# A nanobody against a HEPN domain, change by change

An aspartate on a helix, flanked by an arginine and an asparagine, marks the site we are studying. The target is a HEPN domain-containing protein from unclassified Nitrospirota, possibly just one domain of it, and the binder is a nanobody.

Target sequence: MESKARDNMNAAQLLTINGLYDSSASRAYYAAYLAAWYHLSNIGIQPGHKTQKGCYYWRHDLFPELLCDEYKLVGPFQMEKFELLYSRRIKADYYIDRVEKEEAANSIQLASDFVLFFLDNKGNPE

Starting nanobody: QVQLQESGGGLVQAGGSLRLSCAASGSTSSIYAYGWYRQAPGKEREFVAGILRSGSTVYADSVKGRFTISRDNDTVYLQMNSLKPEDTAVYYCAAYRFDSRTFAIVEAYWGQGTQVTVSS

A model of the two together, with the target as the first chain:
């Protein structure tokens, strides 16, 4: 999961320099999502939901609130930033309206902050 | 640092196929992405396809379904099928180094290019 989170960050950068802002914003969100999942896994917390193919995953619509309210890993402002990443991924994947260059750049910055936070705090020293 | 050498260009009839190769040498262990770009006469260089260290790929809309990027160690390939005259260009390989902390691209390396000419 750690290498995939970093890989999606690199993908987002490559896409944005080439004007592919929708794909960039989608990759940025997924980088943050995977970094948070990696952190949760390292502290012994696993998702309880399955895809139709039987793979476990975190529900995207609930995940920011879970990180903030249930697990207390981020504050309300970080939760709102995570929600913004998710909403831009939804815009990128499902809406006719395009993600703008500045929105993609902001998504990259927000995702970078989450990736560094969750990968650097992968577990308690105990 | 990193040197890139493209090969496999040439003249091909419309509907035909070509496979481009890009051999990377030097300090390649820190390269996390490769790309193919093209530049037609009088046009700006445009992105064609990219491949990440993980094997994940991205494509420009104009080549989706016709072109396939792949990698075997330090050699990157572009399989071009169903070629059209508008695919005529000099094709460039690129390699990217990313900052591990900011994830920004800090260096880009470029090959000298290989000519692809698609006749109608």
């Amino acid at each position: 999961m750690e290498s995939k989170a970093r890989d999606n960050m690199n993908a987002a950068q490559l896409l944005t320099i080439n004007g592919l802002y929708d794909s960039s914003a989608s990759r940025a969100y997924y980088a943050a999502y995977l970094a948070a999942w990696y952190h949760l896994s390292n502290i012994g917390i696993q998702p309880g939901h399955k895809t139709q193919k039987g793979c476990y995953y975190w529900r995207h619509d609930l995940f920011p609130e879970l990180l903030c309210d249930e697990y207390k890993l981020v504050g309300p402002f970080q939760m709102e930033k995570f929600e913004l990443l998710y909403s831009r991924r939804i815009k990128a994947d499902y809406y006719i309206d395009r993600v703008e260059k500045e929105e993609a750049a902001n998504s990259i910055q927000l995702a970078s902050d989450f990736v560094l936070f969750f990968l650097d705090n992968k577990g308690n020293p105990e | 640092q990193v040197q890139l050498q493209e090969s496999g260009g040439g003249l091909v009839q419309a509907g035909g196929s070509l496979r481009l190769s890009c051999a990377a040498s030097g300090s390649t262990s820190s390269i996390y992405a490769y790309g193919w770009y093209r530049q037609a006469p009088g046009k700006e260089r445009e992105f064609v396809a990219g491949i990440l260290r993980s094997g994940s790929t991205v494509y420009a809309d104009s080549v989706k379904g016709r072109f396939t990027i792949s990698r075997d160690n330090d050699t990157v390939y572009l399989q071009m099928n169903s070629l059209k005259p508008e695919d005529t260009a000099v094709y460039y390989c690129a390699a990217y180094r990313f900052d591990s902390r900011t994830f920004a691209i800090v260096e880009a390396y470029w090959g000298q290019g290989t000519q692809v000419t698609v006749s109608s």

The structures here are computed, and each effect on binding comes from a calculation rather than an experiment. Numbering is sequential along each chain, not by an antibody scheme.

At the start, the binder's CDR2 meets that aspartate, target D7, while CDR3 reaches across to target S112, V115 and L116. Framework Y37 and F47 rest against target N18. Each mutant is built from, and compared with, the best design so far, which we call the reference.

## 1. L52F and Y96F

Binder L52, in CDR2, packs against target D7 and A11, and Y96, in CDR3, against target L14 and I17. Is it correct to say that the L52F, Y96F mutant outperforms the starting design?

Prediction: Correct; it is expected to bind better and becomes the reference.

F52 adds target N10, while F96 keeps only L14. The broad ring at 52 may cover the helix more fully, but the two changes share the credit.

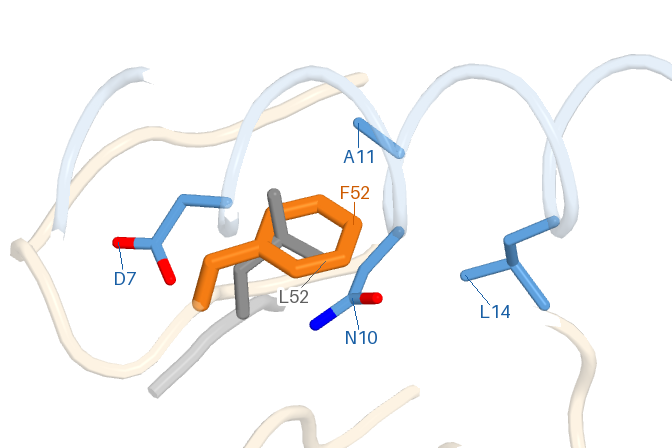
L52F beside target D7, N10, A11 and L14, with the old side chain gray, the new one orange and target residues blue. Dashes in these pictures mark polar contacts in a single prediction; some don't hold up in repeat predictions, and the text doesn't count them.

## 2. T57E, F103L and I105M

The backbone of binder T57 hydrogen-bonds to target R27. In CDR3, F103 lies against target M9, S112, V115 and L116, and I105 against L14 and I17. Would swapping in T57E, F103L and I105M be an upgrade?

Prediction: No, a large downgrade in computed binding.

No reliable bound arrangement emerges, so contacts cannot identify the cause.

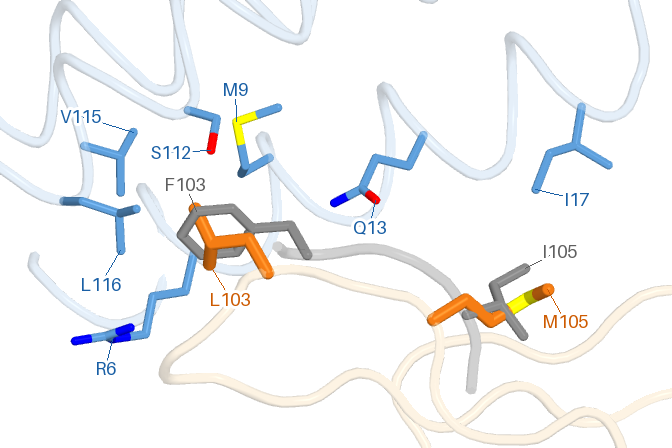
F103L and I105M with target M9, I17, V115 and L116.

## 3. S56T

Binder S56, in CDR2, only grazes target R27. What does S56T do to binding?

Prediction: It enhances modelled binding, giving a new reference.

T56 brushes target D7, N8 and R27, and binder T57 loses its bond to R27. These light contacts hardly explain the gain; perhaps the branched side chain steadies the loop.

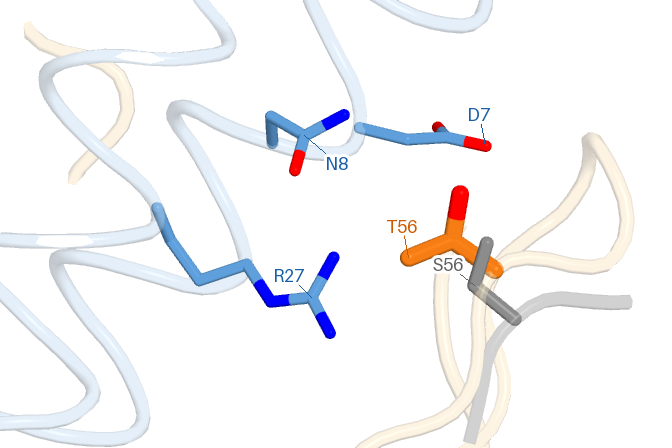
S56T near target D7, N8 and R27.

## 4. F52L and S100T

Binder F52 now covers target D7, N10, A11 and L14, and the backbone of S100, in CDR3, bonds to target R6. True or false: F52L with S100T would favor binding.

Prediction: False; the pair is expected to disfavor it strongly.

L52 falls short of target L14, T100 merely skims R6, and binder S54 loses its backbone bond to D7. Loosening both loops probably adds up.

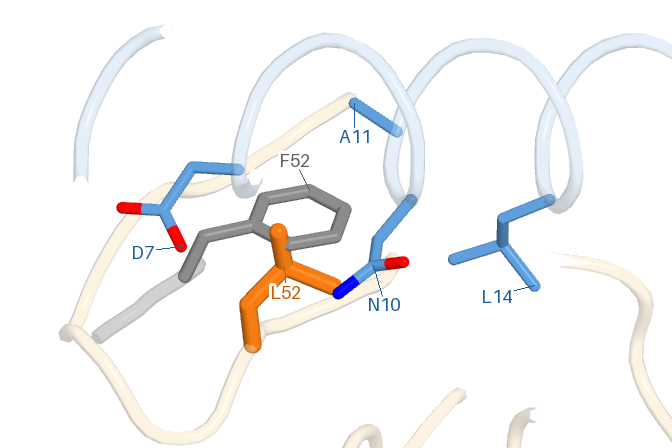
F52L against target D7, N10, A11 and L14.

## 5. T56D, V58I and F98Y

Binder T56 sits lightly by target D7, N8 and R27, V58 packs against target L15, and F98 against target N10. Does the T56D, V58I, F98Y mutant outperform the reference?

Prediction: No; it underperforms badly in the model.

The complex cannot be placed with confidence. A carboxylate near target D7 might be repelled, but any of the three changes could be responsible.

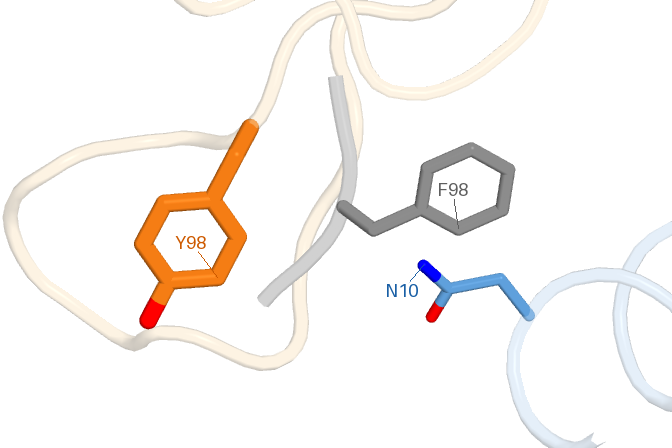
F98Y near target N10, with the mutant laid onto the earlier design's pose.

## 6. F52W, T56R and F103Y

Binder F52 spans target D7 to L14, T56 lies near D7, and F103 meets the hydrophobic patch around target M9. Suppose we swap in F52W, T56R and F103Y. Is that an upgrade?

Prediction: No, a steep downgrade in expected binding.

Again the model finds no dependable fit. All three side chains grow, so crowding is plausible, though unproven.

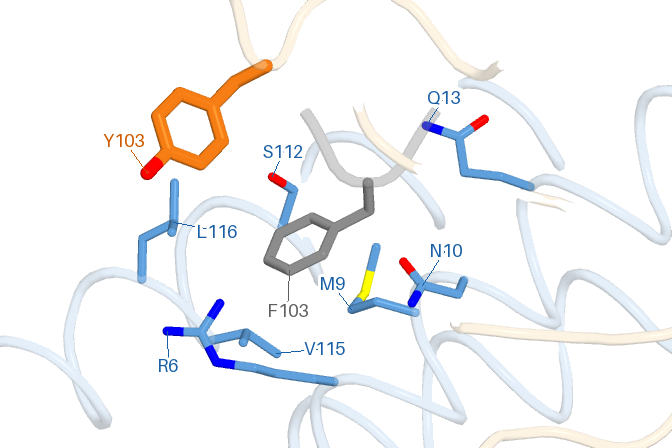
F103Y among target M9, S112, V115 and L116, with the mutant laid onto the earlier design's pose.

## 7. S54G, S100D and V106I

Binder S54 touches target S3 and K4 and bonds to D7 through both side chain and backbone. S100 makes its backbone bond to target R6, and V106 has no lasting contact. What do S54G, S100D and V106I do to binding?

Prediction: They enhance computed binding, and all three enter the reference.

The G54 backbone bonds to target K4 and D7, D100 keeps the R6 bond, and I106 still makes no steady contact. Binder Y32, in CDR1, now packs against target R6 and bonds to D7. Glycine may let CDR2 settle closer, and aspartate should suit the nearby arginine, but neither is tested alone.

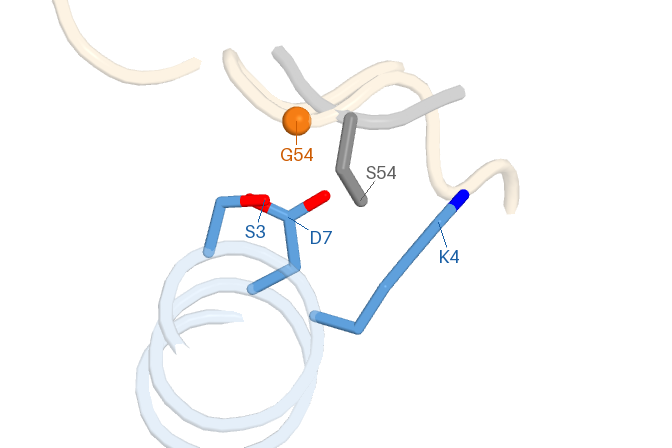
S54G beside target S3, K4 and D7.

## 8. F52L, G54S and D100R

Binder F52 reaches target L14, while the backbones of G54 and D100 hold target K4, D7 and R6. True or false: F52L, G54S and D100R together would favor binding.

Prediction: False; modelled binding suffers greatly.

L52 loses target L14, S54 bonds only to D7, and R100 scarcely meets R6. Binder Y32 also loses much of its hold. Repulsion between the two arginines may compound the lost packing.

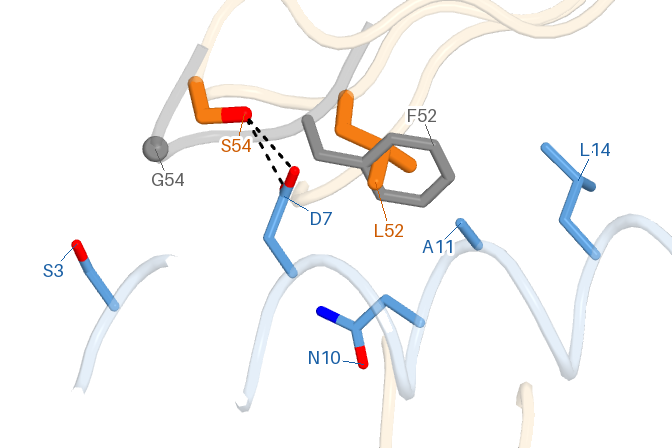
F52L and G54S with target S3, D7, N10, A11 and L14.

## 9. F52L and T57S

Binder F52 lies along target D7, N10, A11 and L14, and the T57 backbone again bonds to target R27. Is it correct that F52L with T57S outperforms the reference?

Prediction: Incorrect; it is expected to underperform.

L52 gives up target L14, which binder F47 picks up, and S57 only brushes R27. Binder Y32 loses its bond to the target D7 backbone, suggesting a small shift of the interface.

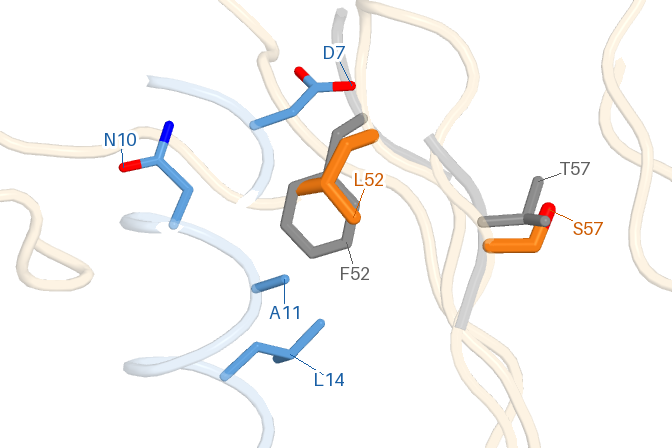
The F52L, T57S mutant at target D7, N10, A11 and L14.

## 10. G55R

Binder G55, in CDR2, bonds to target D7 through its backbone. Would swapping in G55R be an upgrade?

Prediction: No, more of a wash in computed binding, so G55 stays.

R55 keeps the backbone bond and forms no salt bridge. Opposite charges apparently gain little merely by being neighbors.

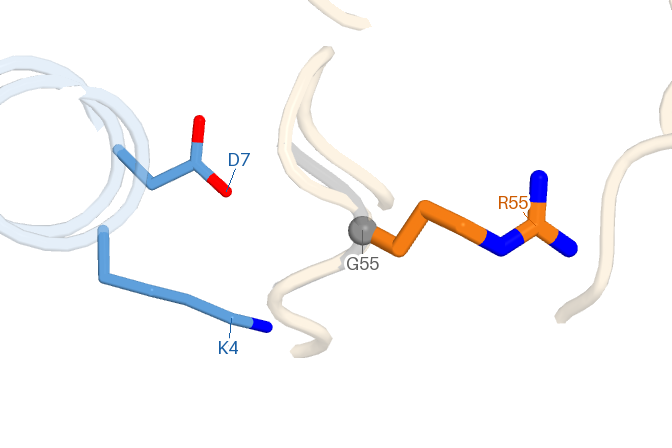
G55R near target K4 and D7.

## 11. Y32D, R53S and A104K

Binder Y32 packs against target R6, D7 and N10 and bonds to D7. R53 just grazes target D7, as A104 does target Q13. What do Y32D, R53S and A104K do to binding?

Prediction: They leave modelled binding about unchanged, and the reference stands.

D32 barely reaches target N10, S53 and K104 remain peripheral, and binder F98 gains target Q13. The contacts do not explain why losing the tyrosine costs so little here.

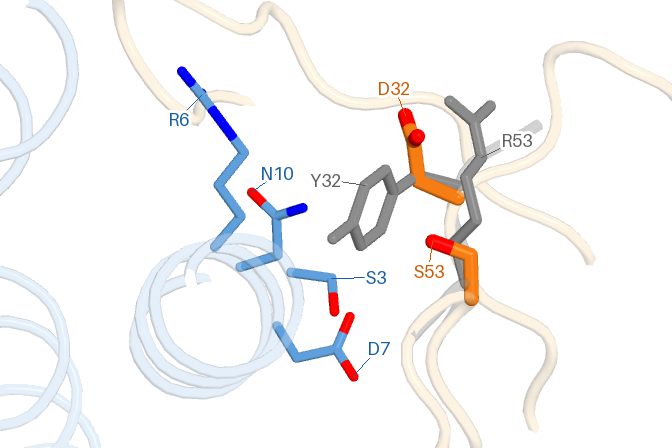
Y32D and R53S with target S3, R6, D7 and N10.

## 12. T56H

In the current reference, binder T56 packs against target D7 and bonds to it through side chain and backbone. True or false: T56H would favor binding.

Prediction: False; it is expected to disfavor binding severely.

H56 leaves target D7 for R27, and binder Y32 loses its D7 bonds too. The ring is probably too bulky for a spot suited to a small hydroxyl side chain.

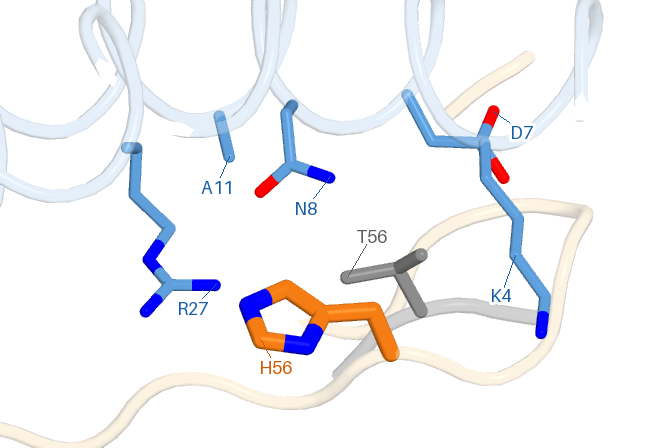
T56H among target K4, D7, N8, A11 and R27.

## 13. Y32W, R101Q and F103L

Binder Y32 engages target R6, D7 and N10, R101 forms a salt bridge with target D120, and F103 covers the M9 patch. Does the Y32W, R101Q, F103L mutant outperform the reference?

Prediction: No; it underperforms in the model.

W32 keeps a bond to target D7 and L103 retains the phenylalanine's partners, but neutral Q101 loses the salt bridge, and binder D100 lets go of target R6. The missing charge pair is a reasonable suspect, though not isolated.

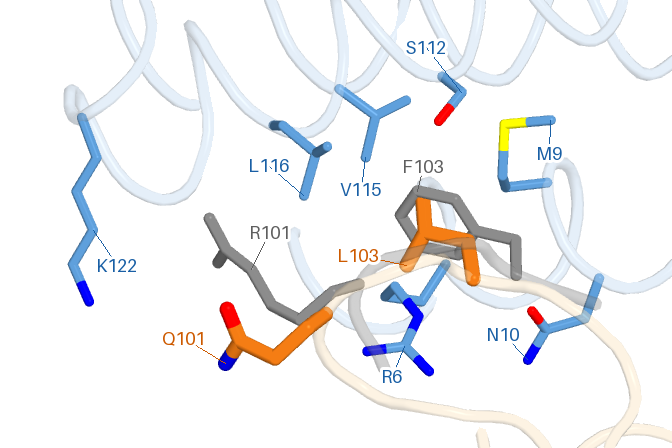
F103L and R101Q with target R6, M9, V115 and L116.

## 14. F103I

Binder F103 packs against target M9, S112, V115 and L116, and its backbone bonds to Q13. Suppose we swap in F103I alone. Is that an upgrade?

Prediction: No, a downgrade in expected binding.

I103 touches only target M9 and Q13, and binder D100 and R101 lose their links to target R6 and D120. Since leucine keeps the patch contacts, isoleucine's branching next to the backbone probably limits its reach.

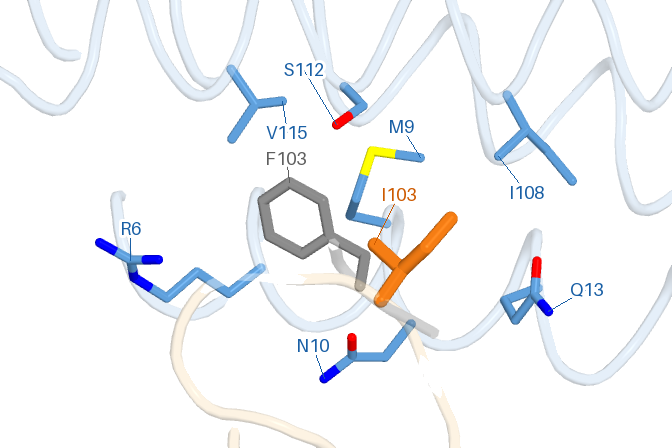
F103I with target M9, Q13, S112 and V115.

## 15. Y32E, F52Y and F98E

Binder Y32, F52 and F98 all pack against target N10, and the first two also against D7. What do Y32E, F52Y and F98E do to binding?

Prediction: They impair computed binding heavily.

No trustworthy complex results. Trading two rings for acids near target D7 may be costly, although D32 was tolerated in mutant 11, so the cause remains open.

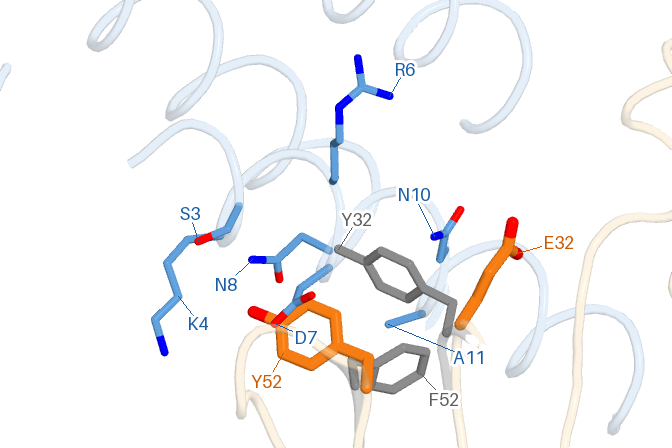
Y32E and F52Y near target R6, D7 and N10, with the mutant laid onto the earlier design's pose.

## 16. F52L

Binder F52 rests on target D7, N10, A11 and L14. True or false: F52L by itself would favor binding.

Prediction: False; it is expected to disfavor binding.

L52 misses target L14, and binder Y32 and F103 lose bonds to target D7 and Q13, respectively. This isolates the value of the phenylalanine, which likely helps seat the other loops. It also suggests that F52L accounts for most of the loss in mutant 9.

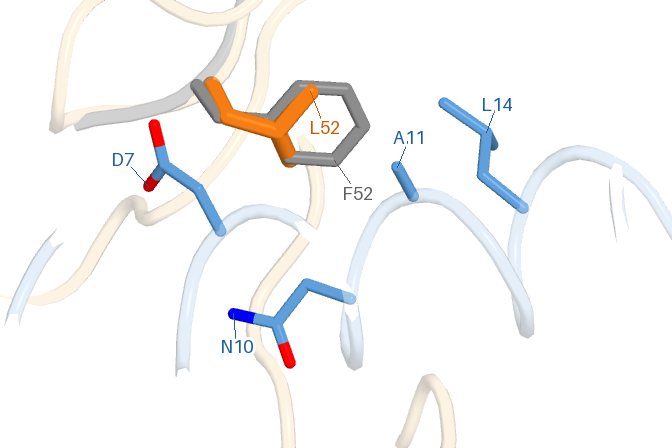
F52L beside target D7, N10, A11 and L14.

## What does this target want?

The best design is mutant 7, carrying L52F, S54G, S56T, Y96F, S100D and V106I. It is predicted to bind far better than the start, with a confidently modelled interface.

Final sequence: QVQLQESGGGLVQAGGSLRLSCAASGSTSSIYAYGWYRQAPGKEREFVAGIFRGGTTVYADSVKGRFTISRDNDTVYLQMNSLKPEDTAVYYCAAFRFDDRTFAIIEAYWGQGTQVTVSS

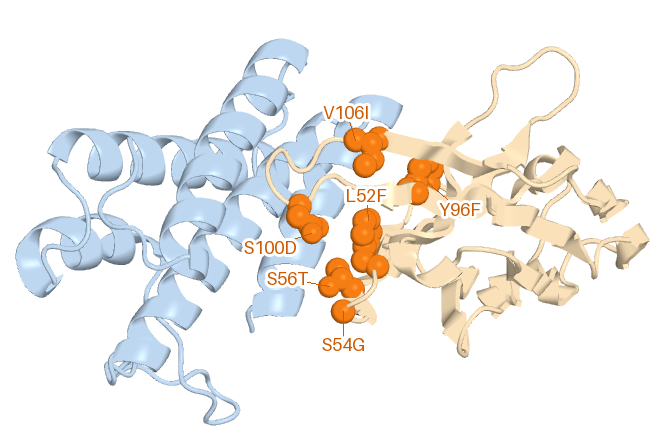
The whole final complex, with the target pale blue, the binder pale orange and side chains that differ from the start as orange spheres.

The predictions favor phenylalanine at binder 52, spanning target D7 to L14, and phenylalanine at 103, on the patch of target M9, S112, V115 and L116. Around target D7 they favor a compact CDR2 that offers backbone hydrogen bonds, with threonine at 56 and, less certainly, glycine at 54.

The best design also sets binder D100 by target R6 and R101 against target D120, though neither is tested alone. Binder Y37, F47, V58, F96, F98 and I105 supply packing from target N10 to L20. Position 55 accepts arginine, and 32, 53 and 104 tolerate change as a group.

The predictions argue against leucine at binder 52, histidine at 56 and isoleucine at 103. Larger rings at 52, charges at 56 and arginine at 100 appear only in combinations that fare poorly, so they call for caution without being individually ruled out.